Side-chain edits in a minibinder against a cyanobacterial TerB family protein

The binder covers a largely helical surface of a TerB family tellurite resistance protein from Cyanophyceae, where hydrophobic side chains lie among charged ones. All structures and binding effects described here come from computation, not experiment.

Target sequence: MDIQRPNAQPLSPDDELQLSKLKATIERAIADGRITSQELQSIKAVMWADGKVMPQELDLIRTLIHEKIAKDELIYEWY

Starting binder, 91 residues: QKKKKKLEKEVQKLKKIVEIIIKIIEKKYDLLKEFLYQNTGFSPEEIYMILYKLDFGLIKIISKLKRILRIRIKRIKKKLKKKKKKKKKKQ

Predicted structure:
């Protein structure tokens, strides 16, 4: 929970847009309770598009994908 | 009756084992995160790249554990269904 704190500045408008784009991409991928290997690769591509990874993006991956898999709310498909 | 309860207890035991494994993995991951921030000379960008790779790896590991559990539970339920059919035919 503490990893996000090192960001001492508010997000720039470009960073906010990137975060919103990533969230929308994840939400579309997990909407049916399933996420495929191809969808995960697409999410990685969105995260990498501006050449950096923000801690807020990592937080989205944990809350929307990792934790949902652990709670049986989301199934990862290797195809 | 008694056999059904034993199989349900085995299912709960398997679920608990997987839950414990996941908790151990998450605890070790949290310790690694703290170590990266406190004990290395890595930049924030380098730390985020390491955590990025670990987070996607953990998704796959936890998903594989969940898949193994689902397969085992399905096999247990299939065995119960087969025994019900055999009992019906013996009447």
């Amino acid at each position: 929970m503490d990893i996000q704190r090192p960001n001492a500045q508010p997000l720039s408008p470009d960073d906010e847009l990137q975060l919103s784009k990533l969230k929308a991409t994840i939400e579309r991928a997990i909407a049916d309770g399933r996420i495929t290997s191809q969808e995960l690769q697409s999410i990685k591509a969105v995260m990498w598009a501006d050449g950096k990874v923000m801690p807020q993006e990592l937080d989205l991956i944990r809350t929307l994908i990792h934790e949902k898999i652990a709670k049986d709310e989301l199934i990862y498909e290797w195809y | 009756q008694k056999k059904k309860k034993k199989l349900e207890k085995e299912v709960q035991k398997l679920k608990k084992i997987v839950e414990i494994i996941i908790k151990i993995i998450e605890k070790k991951y949290d310790l690694l995160k703290e170590f990266l921030y406190q004990n290395t000379g890595f930049s924030p960008e380098e730390i985020y790249m390491i955590l990025y790779k670990l987070d996607f790896g953990l998704i796959k590991i936890i998903s594989k554990l969940k898949r193994i559990l689902r397969i085992r539970i399905k096999r247990i339920k299939k065995k119960l269904k087969k025994k019900k059919k055999k009992k019906k035919k013996k009447q």

Mutant 1. Y37H replaces a tyrosine in the binder's first helix that has no steady target contact. Predicted binding is greatly reduced, and no reliable bound structure emerges. The contacts do not explain the loss.

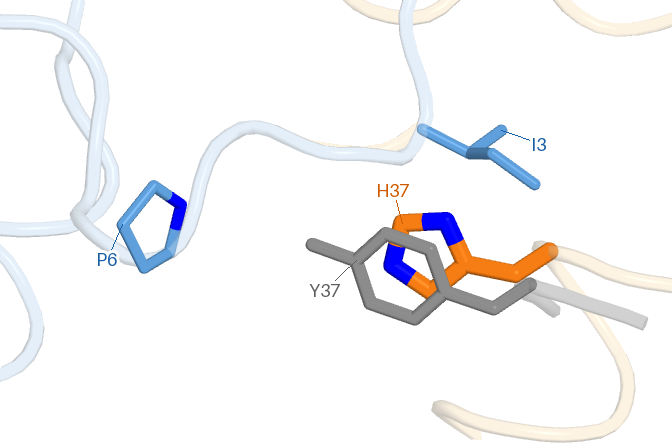
Y37H near target I3 and P6, with the old side chain gray, the new one orange and target residues blue. In every panel, a dashed line is a polar contact in that particular model; a bond that most other predictions lack is treated as absent in the text.

Mutant 2. E26K changes a first-helix glutamate hydrogen-bonded to target H66, and K60P a second-helix lysine that rests on target Y76, close to the like-charged target K44. The mutant is predicted to bind better, and both edits are carried forward. Binder K26 forms a salt bridge with target E67, and binder P60 lies against target W78. The new charge pair and relief of repulsion may both help, but their effects cannot be separated.

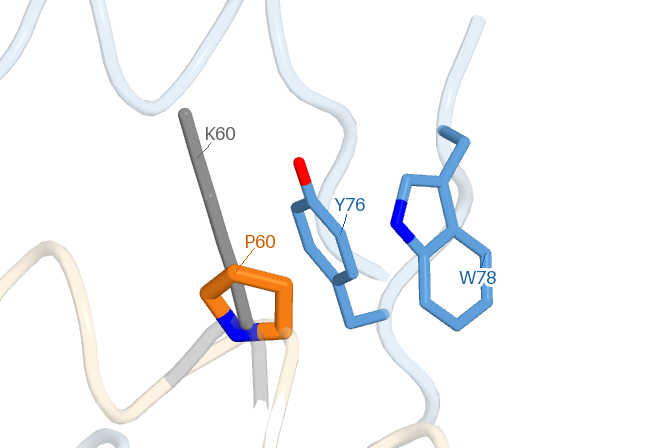
K60P with target Y76 and W78.

Mutant 3. D30Y removes a first-helix aspartate that forms a salt bridge with target R62. Predicted binding falls sharply, with no dependable placement of the binder. A bulky, neutral ring probably cannot replace the acid as the arginine's partner.

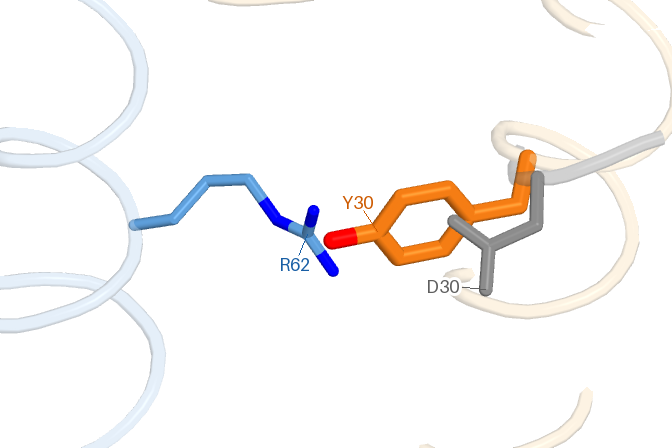
D30Y beside target R62, overlaid on the earlier design's pose.

Mutant 4. N39S in the first helix and E45N in the second alter residues without lasting target contacts. The pair is predicted to bind much worse, and the binding mode becomes uncertain. No direct contact accounts for this.

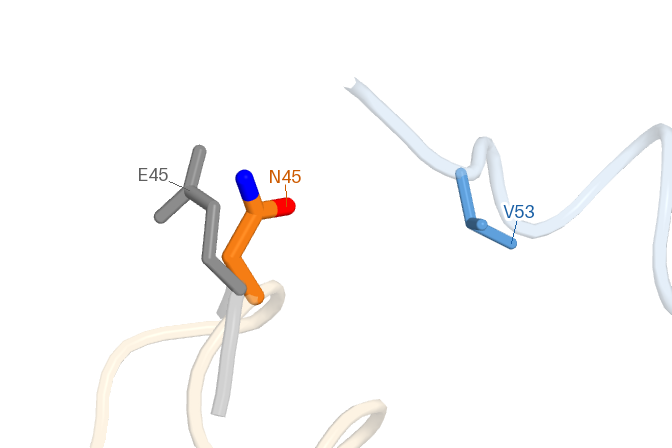
E45N near target V53, overlaid on the earlier design's pose.

Mutant 5. F56L shrinks a second-helix phenylalanine nestled against target I43, K44, M47 and I61. Predicted binding is greatly reduced, and the complex cannot be modelled with confidence. Leucine is also hydrophobic, so this patch probably needs the ring's size and flat shape.

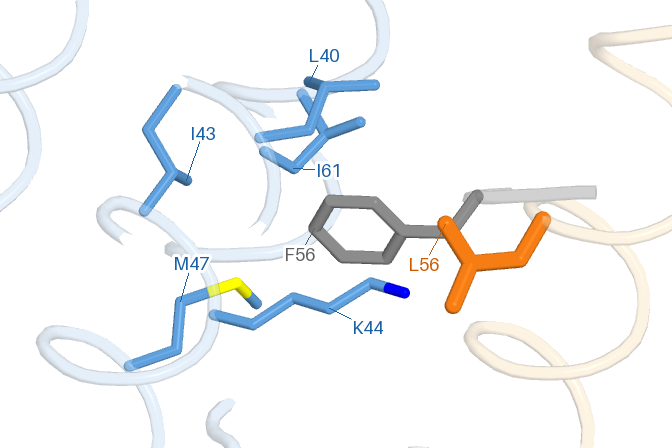
F56L with target L40, I43, K44, M47 and I61, overlaid on the earlier design's pose.

Mutant 6. K66M and R72P both lie in the second helix. The lysine touches target I69 and A70, hydrogen-bonds to the A70 backbone and pairs with target D72, while the arginine has no steady contact. Predicted binding drops steeply, leaving no credible pose. Either the lost polar bonds or a proline distorting the helix could be responsible.

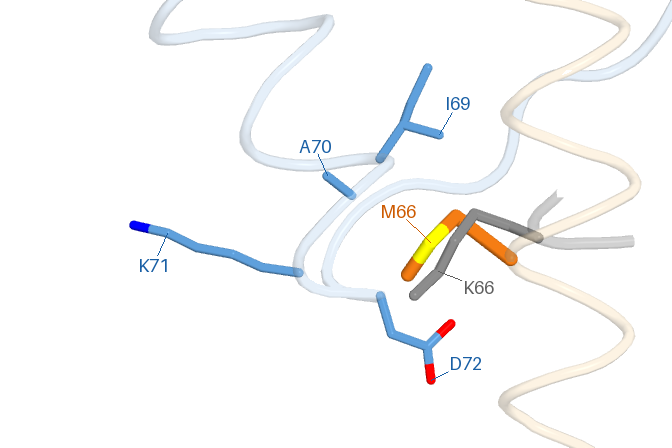
K66M with target I69, A70, K71 and D72.

Mutant 7. E45N alone changes the second-helix glutamate that makes no regular contact with the target. This mutant is predicted to bind much worse and has no reliable pose, so the edit could account for mutant 4 by itself. The contacts offer no reason, though asparagine's weaker helix preference may matter.

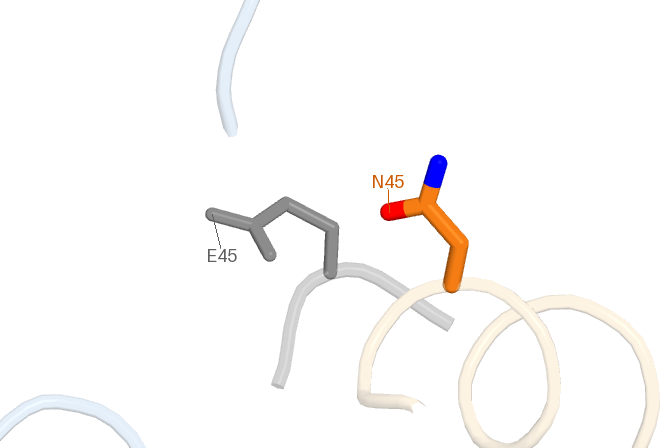
E45N overlaid on the earlier design's pose, with no target residue close enough to draw.

Mutant 8. In the second helix, D55Q replaces an aspartate that touches target H66 and shares a backbone hydrogen bond with it, and S63A replaces a serine against target Y76 and W78. Predicted binding is reduced. Binder Q55 keeps that bond, reaches target L58 and I61 and hydrogen-bonds to the L58 backbone, while binder A63 keeps both aromatic neighbors. Binder Y52, however, loses hold of target W48. That loss or the missing negative charge may outweigh the gains, and neither edit is isolated.

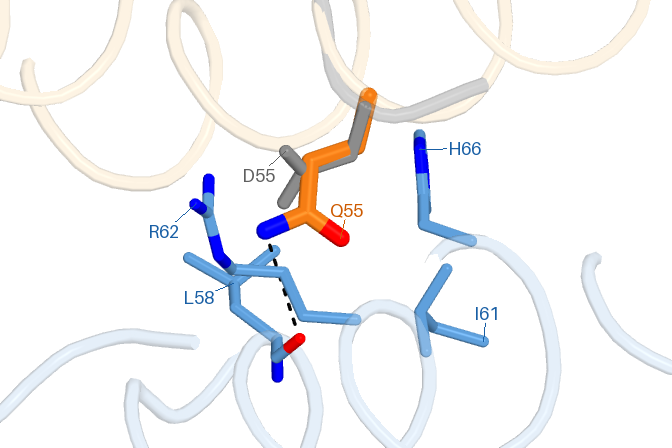
D55Q with target L58, I61, R62 and H66.

Mutant 9. Y48A and L58N change second-helix residues that rest on target P55 and H66, respectively. The result is predicted to bind worse. Binder A48 sits against target V53, P55 and L58, but binder N58 only grazes target H66. Binder I62 also leaves that histidine, and binder Y52 loses its hydrogen bond to target W48. Thinner hydrophobic cover over the histidine is one possible cause.

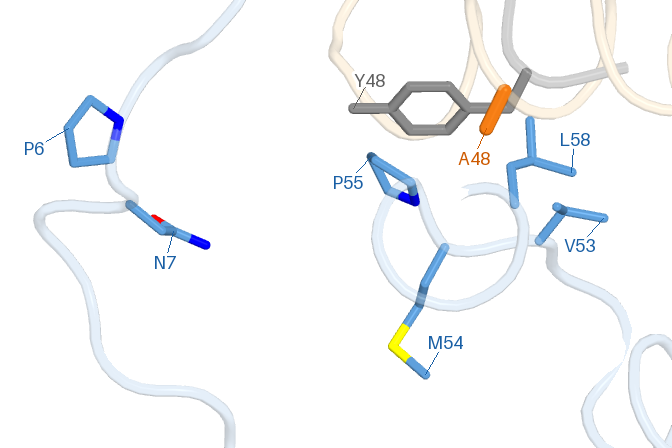
Y48A with target P6, N7, V53, M54, P55 and L58.

Mutant 10. D55S shortens the aspartate beside target H66 and removes its charge. Predicted binding is reduced. Serine keeps the backbone hydrogen bond but not the packing. The first helix's contacts also shift: binder K26 loses its salt bridge to target E67, and binder Y29 leaves target R62. The acid may help hold this region together.

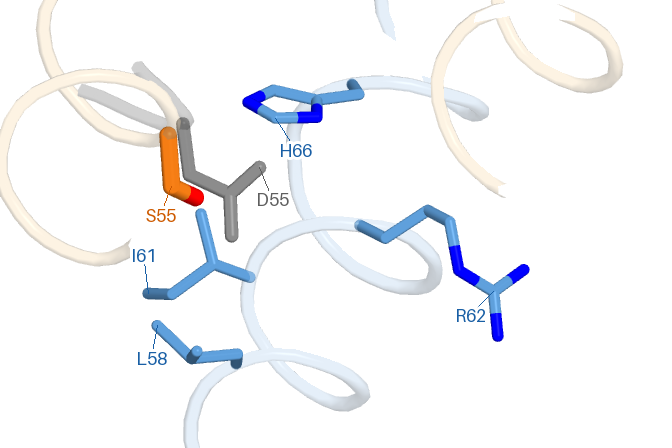
D55S with target L58, I61, R62 and H66.

Mutant 11. K66M alone replaces the lysine that contacts target I69, A70 and D72. Predicted binding is improved, and the edit joins E26K and K60P in the best design so far. Methionine lies against all three residues without the lysine's polar bonds, while binder D55 now touches target R62 and binder P60 meets target Y76. A flexible nonpolar chain probably suits the isoleucine and alanine better. The comparison points to R72P as the damaging edit in mutant 6.

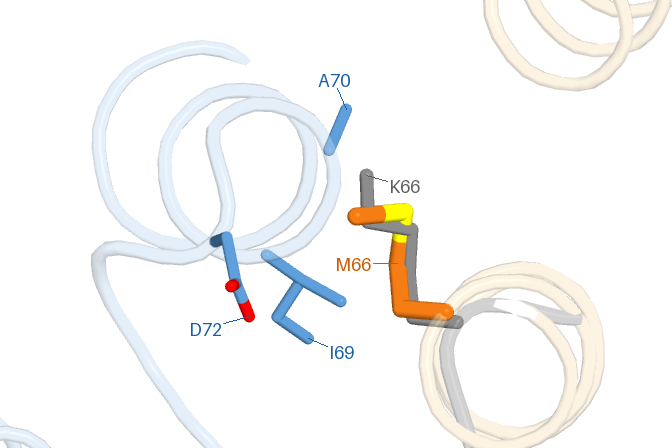
K66M with target I69, A70 and D72.

Mutant 12. Y52M replaces a second-helix tyrosine that contacts target K44, M47, W48, V53 and L58 and hydrogen-bonds to the tryptophan. The mutant is predicted to bind much worse. Methionine retains the other neighbors but loses target W48 entirely, suggesting that the ring and its hydrogen bond are important there.

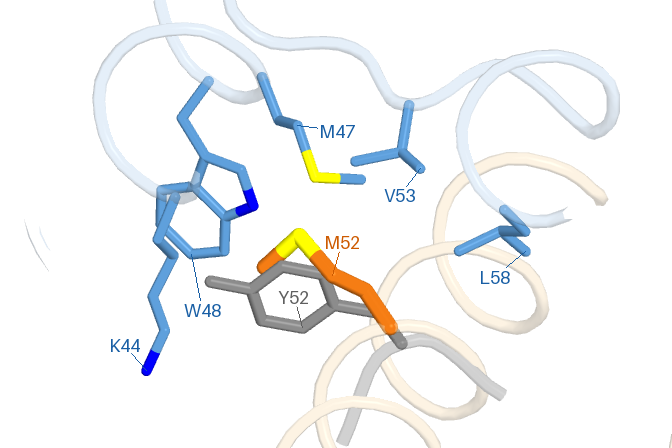
Y52M with target K44, M47, W48, V53 and L58.

Mutant 13. Y37F removes the hydroxyl from the first-helix tyrosine that lacks steady contacts, and I59T changes a second-helix isoleucine set among target L40, I65, H66 and Y76. Predicted binding is greatly reduced, with no trustworthy pose. A smaller, polar threonine probably fits this mostly hydrophobic site poorly, although binder position 37 also proves sensitive in mutant 1.

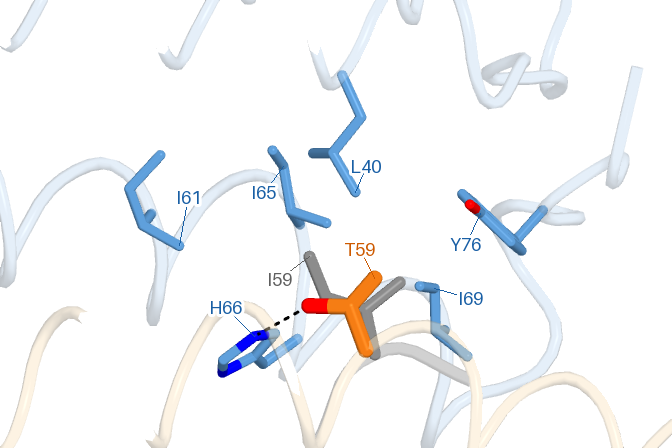
I59T with target L40, I61, I65, H66, I69 and Y76.

Mutant 14. E45N, at the glutamate without steady contacts, is paired with I59T, at the isoleucine against target L40, I65, H66 and Y76. Predicted binding again falls sharply, and the binder cannot be placed reliably. Since E45N is damaging alone in mutant 7, this says little about threonine.

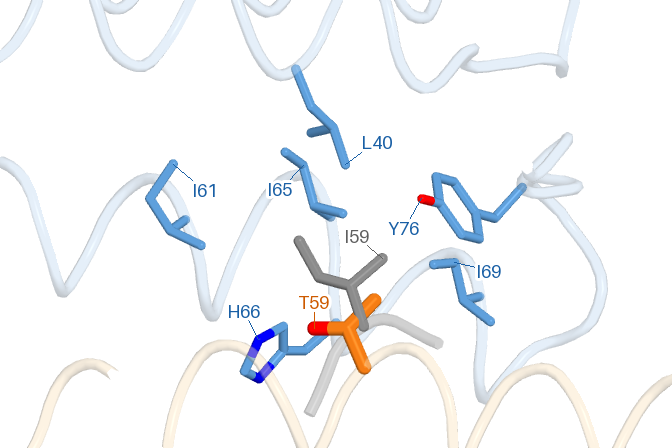
I59T with target L40, I61, I65, H66, I69 and Y76, overlaid on the earlier design's pose.

Mutant 15. D55L puts a hydrophobic side chain in place of the aspartate touching target R62 and H66. The mutant is predicted to bind worse. Leucine keeps the histidine contacts and gains target L58 and I61, but leaves target R62, which now has the like-charged binder K26 nearby. Extra packing apparently cannot make up for losing an acid beside the arginine.

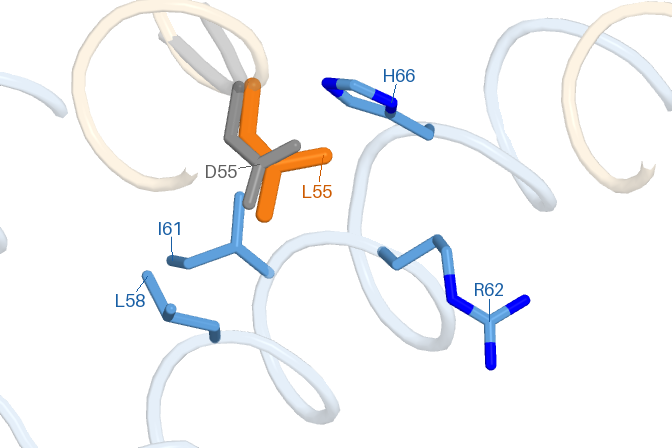
D55L with target L58, I61, R62 and H66.

Mutant 16. Y48M replaces the tyrosine on target P55, and D55R reverses the charge next to target R62 and H66. Predicted binding is greatly reduced. Binder M48 spreads across target V53, M54, P55 and L58. Binder R55 reaches target L58 and I61 but brings positive charge close to target R62. Repulsion would fit the other results at binder position 55, where every replacement removes the acid, though Y48M may contribute.

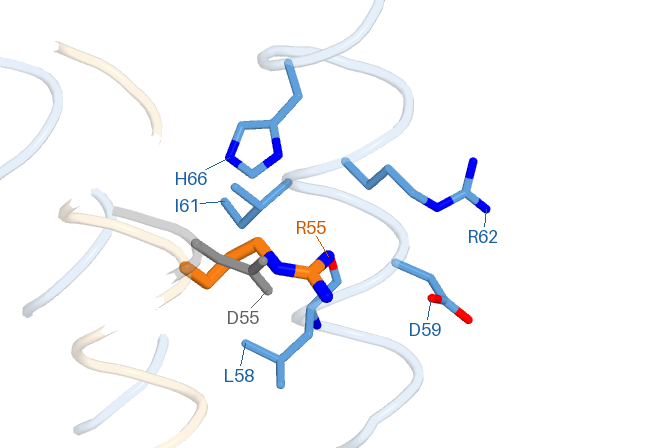
D55R with target L58, D59, I61, R62 and H66.

Mutant 17. L58D places an acid where the binder's leucine rests on target H66. The mutant is predicted to bind much worse, and no convincing complex emerges. Together with L58N in mutant 9, this suggests that a short polar side chain cannot replace the nonpolar cover over the histidine.

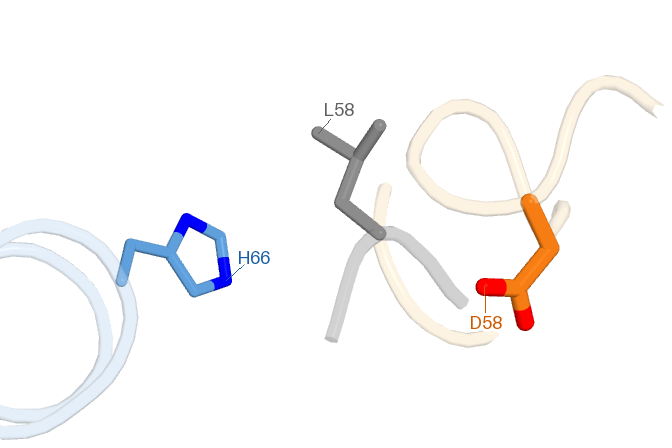
L58D beside target H66, overlaid on the earlier design's pose.

Mutant 18. K26R changes the lysine paired with target E67, and L51M a second-helix leucine that only brushes target L58. Predicted binding is greatly reduced. Binder R26 keeps the salt bridge but also presses against target R62, which loses its contact with binder Y29. Binder M51 makes only marginal contact with target L58 and R62. Repulsion between the arginines is plausible, but neither edit is tested alone.

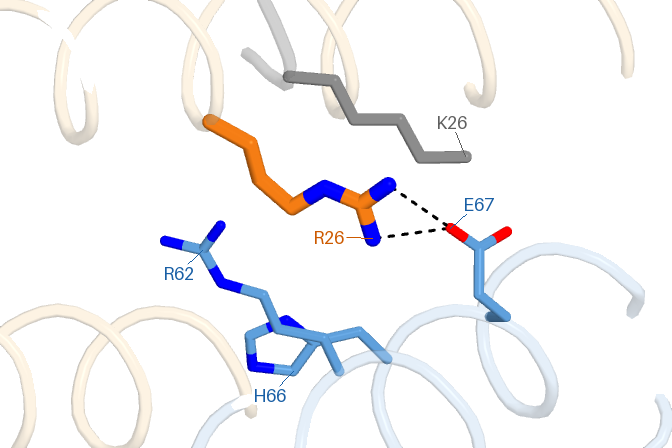
K26R with target R62, H66 and E67.

The best design overall is mutant 11, carrying E26K, K60P and K66M. It is predicted to bind much better than the starting design, and its interface is modelled with confidence.

Final sequence: QKKKKKLEKEVQKLKKIVEIIIKIIKKKYDLLKEFLYQNTGFSPEEIYMILYKLDFGLIPIISKLMRILRIRIKRIKKKLKKKKKKKKKKQ

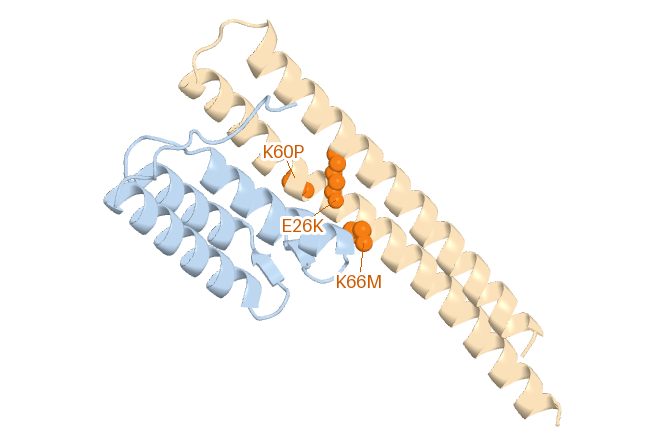
The final complex, with the target pale blue, the binder pale orange and side chains that differ from the start as orange spheres.

Against this target, the predictions favor a largely hydrophobic second helix. Binder Y52 supplies a ring and a hydrogen bond to target W48, and binder F56 a ring against target M47 and I61. Binder L58 and I59 provide nonpolar bulk around target H66, and methionine is preferred to lysine at binder position 66, over target I69 and A70.

The favored charges are acids at binder positions 30 and 55, beside target R62. Lysine at binder position 26, facing target E67, and proline at 60, by target Y76, are supported only as a pair. The predictions argue against further positive charge near target R62, loss of the ring at binder position 52 or 56, short polar residues at 58 and probably 59, and proline at 72. They also favor keeping binder Y37 and E45, although neither steadily touches the target.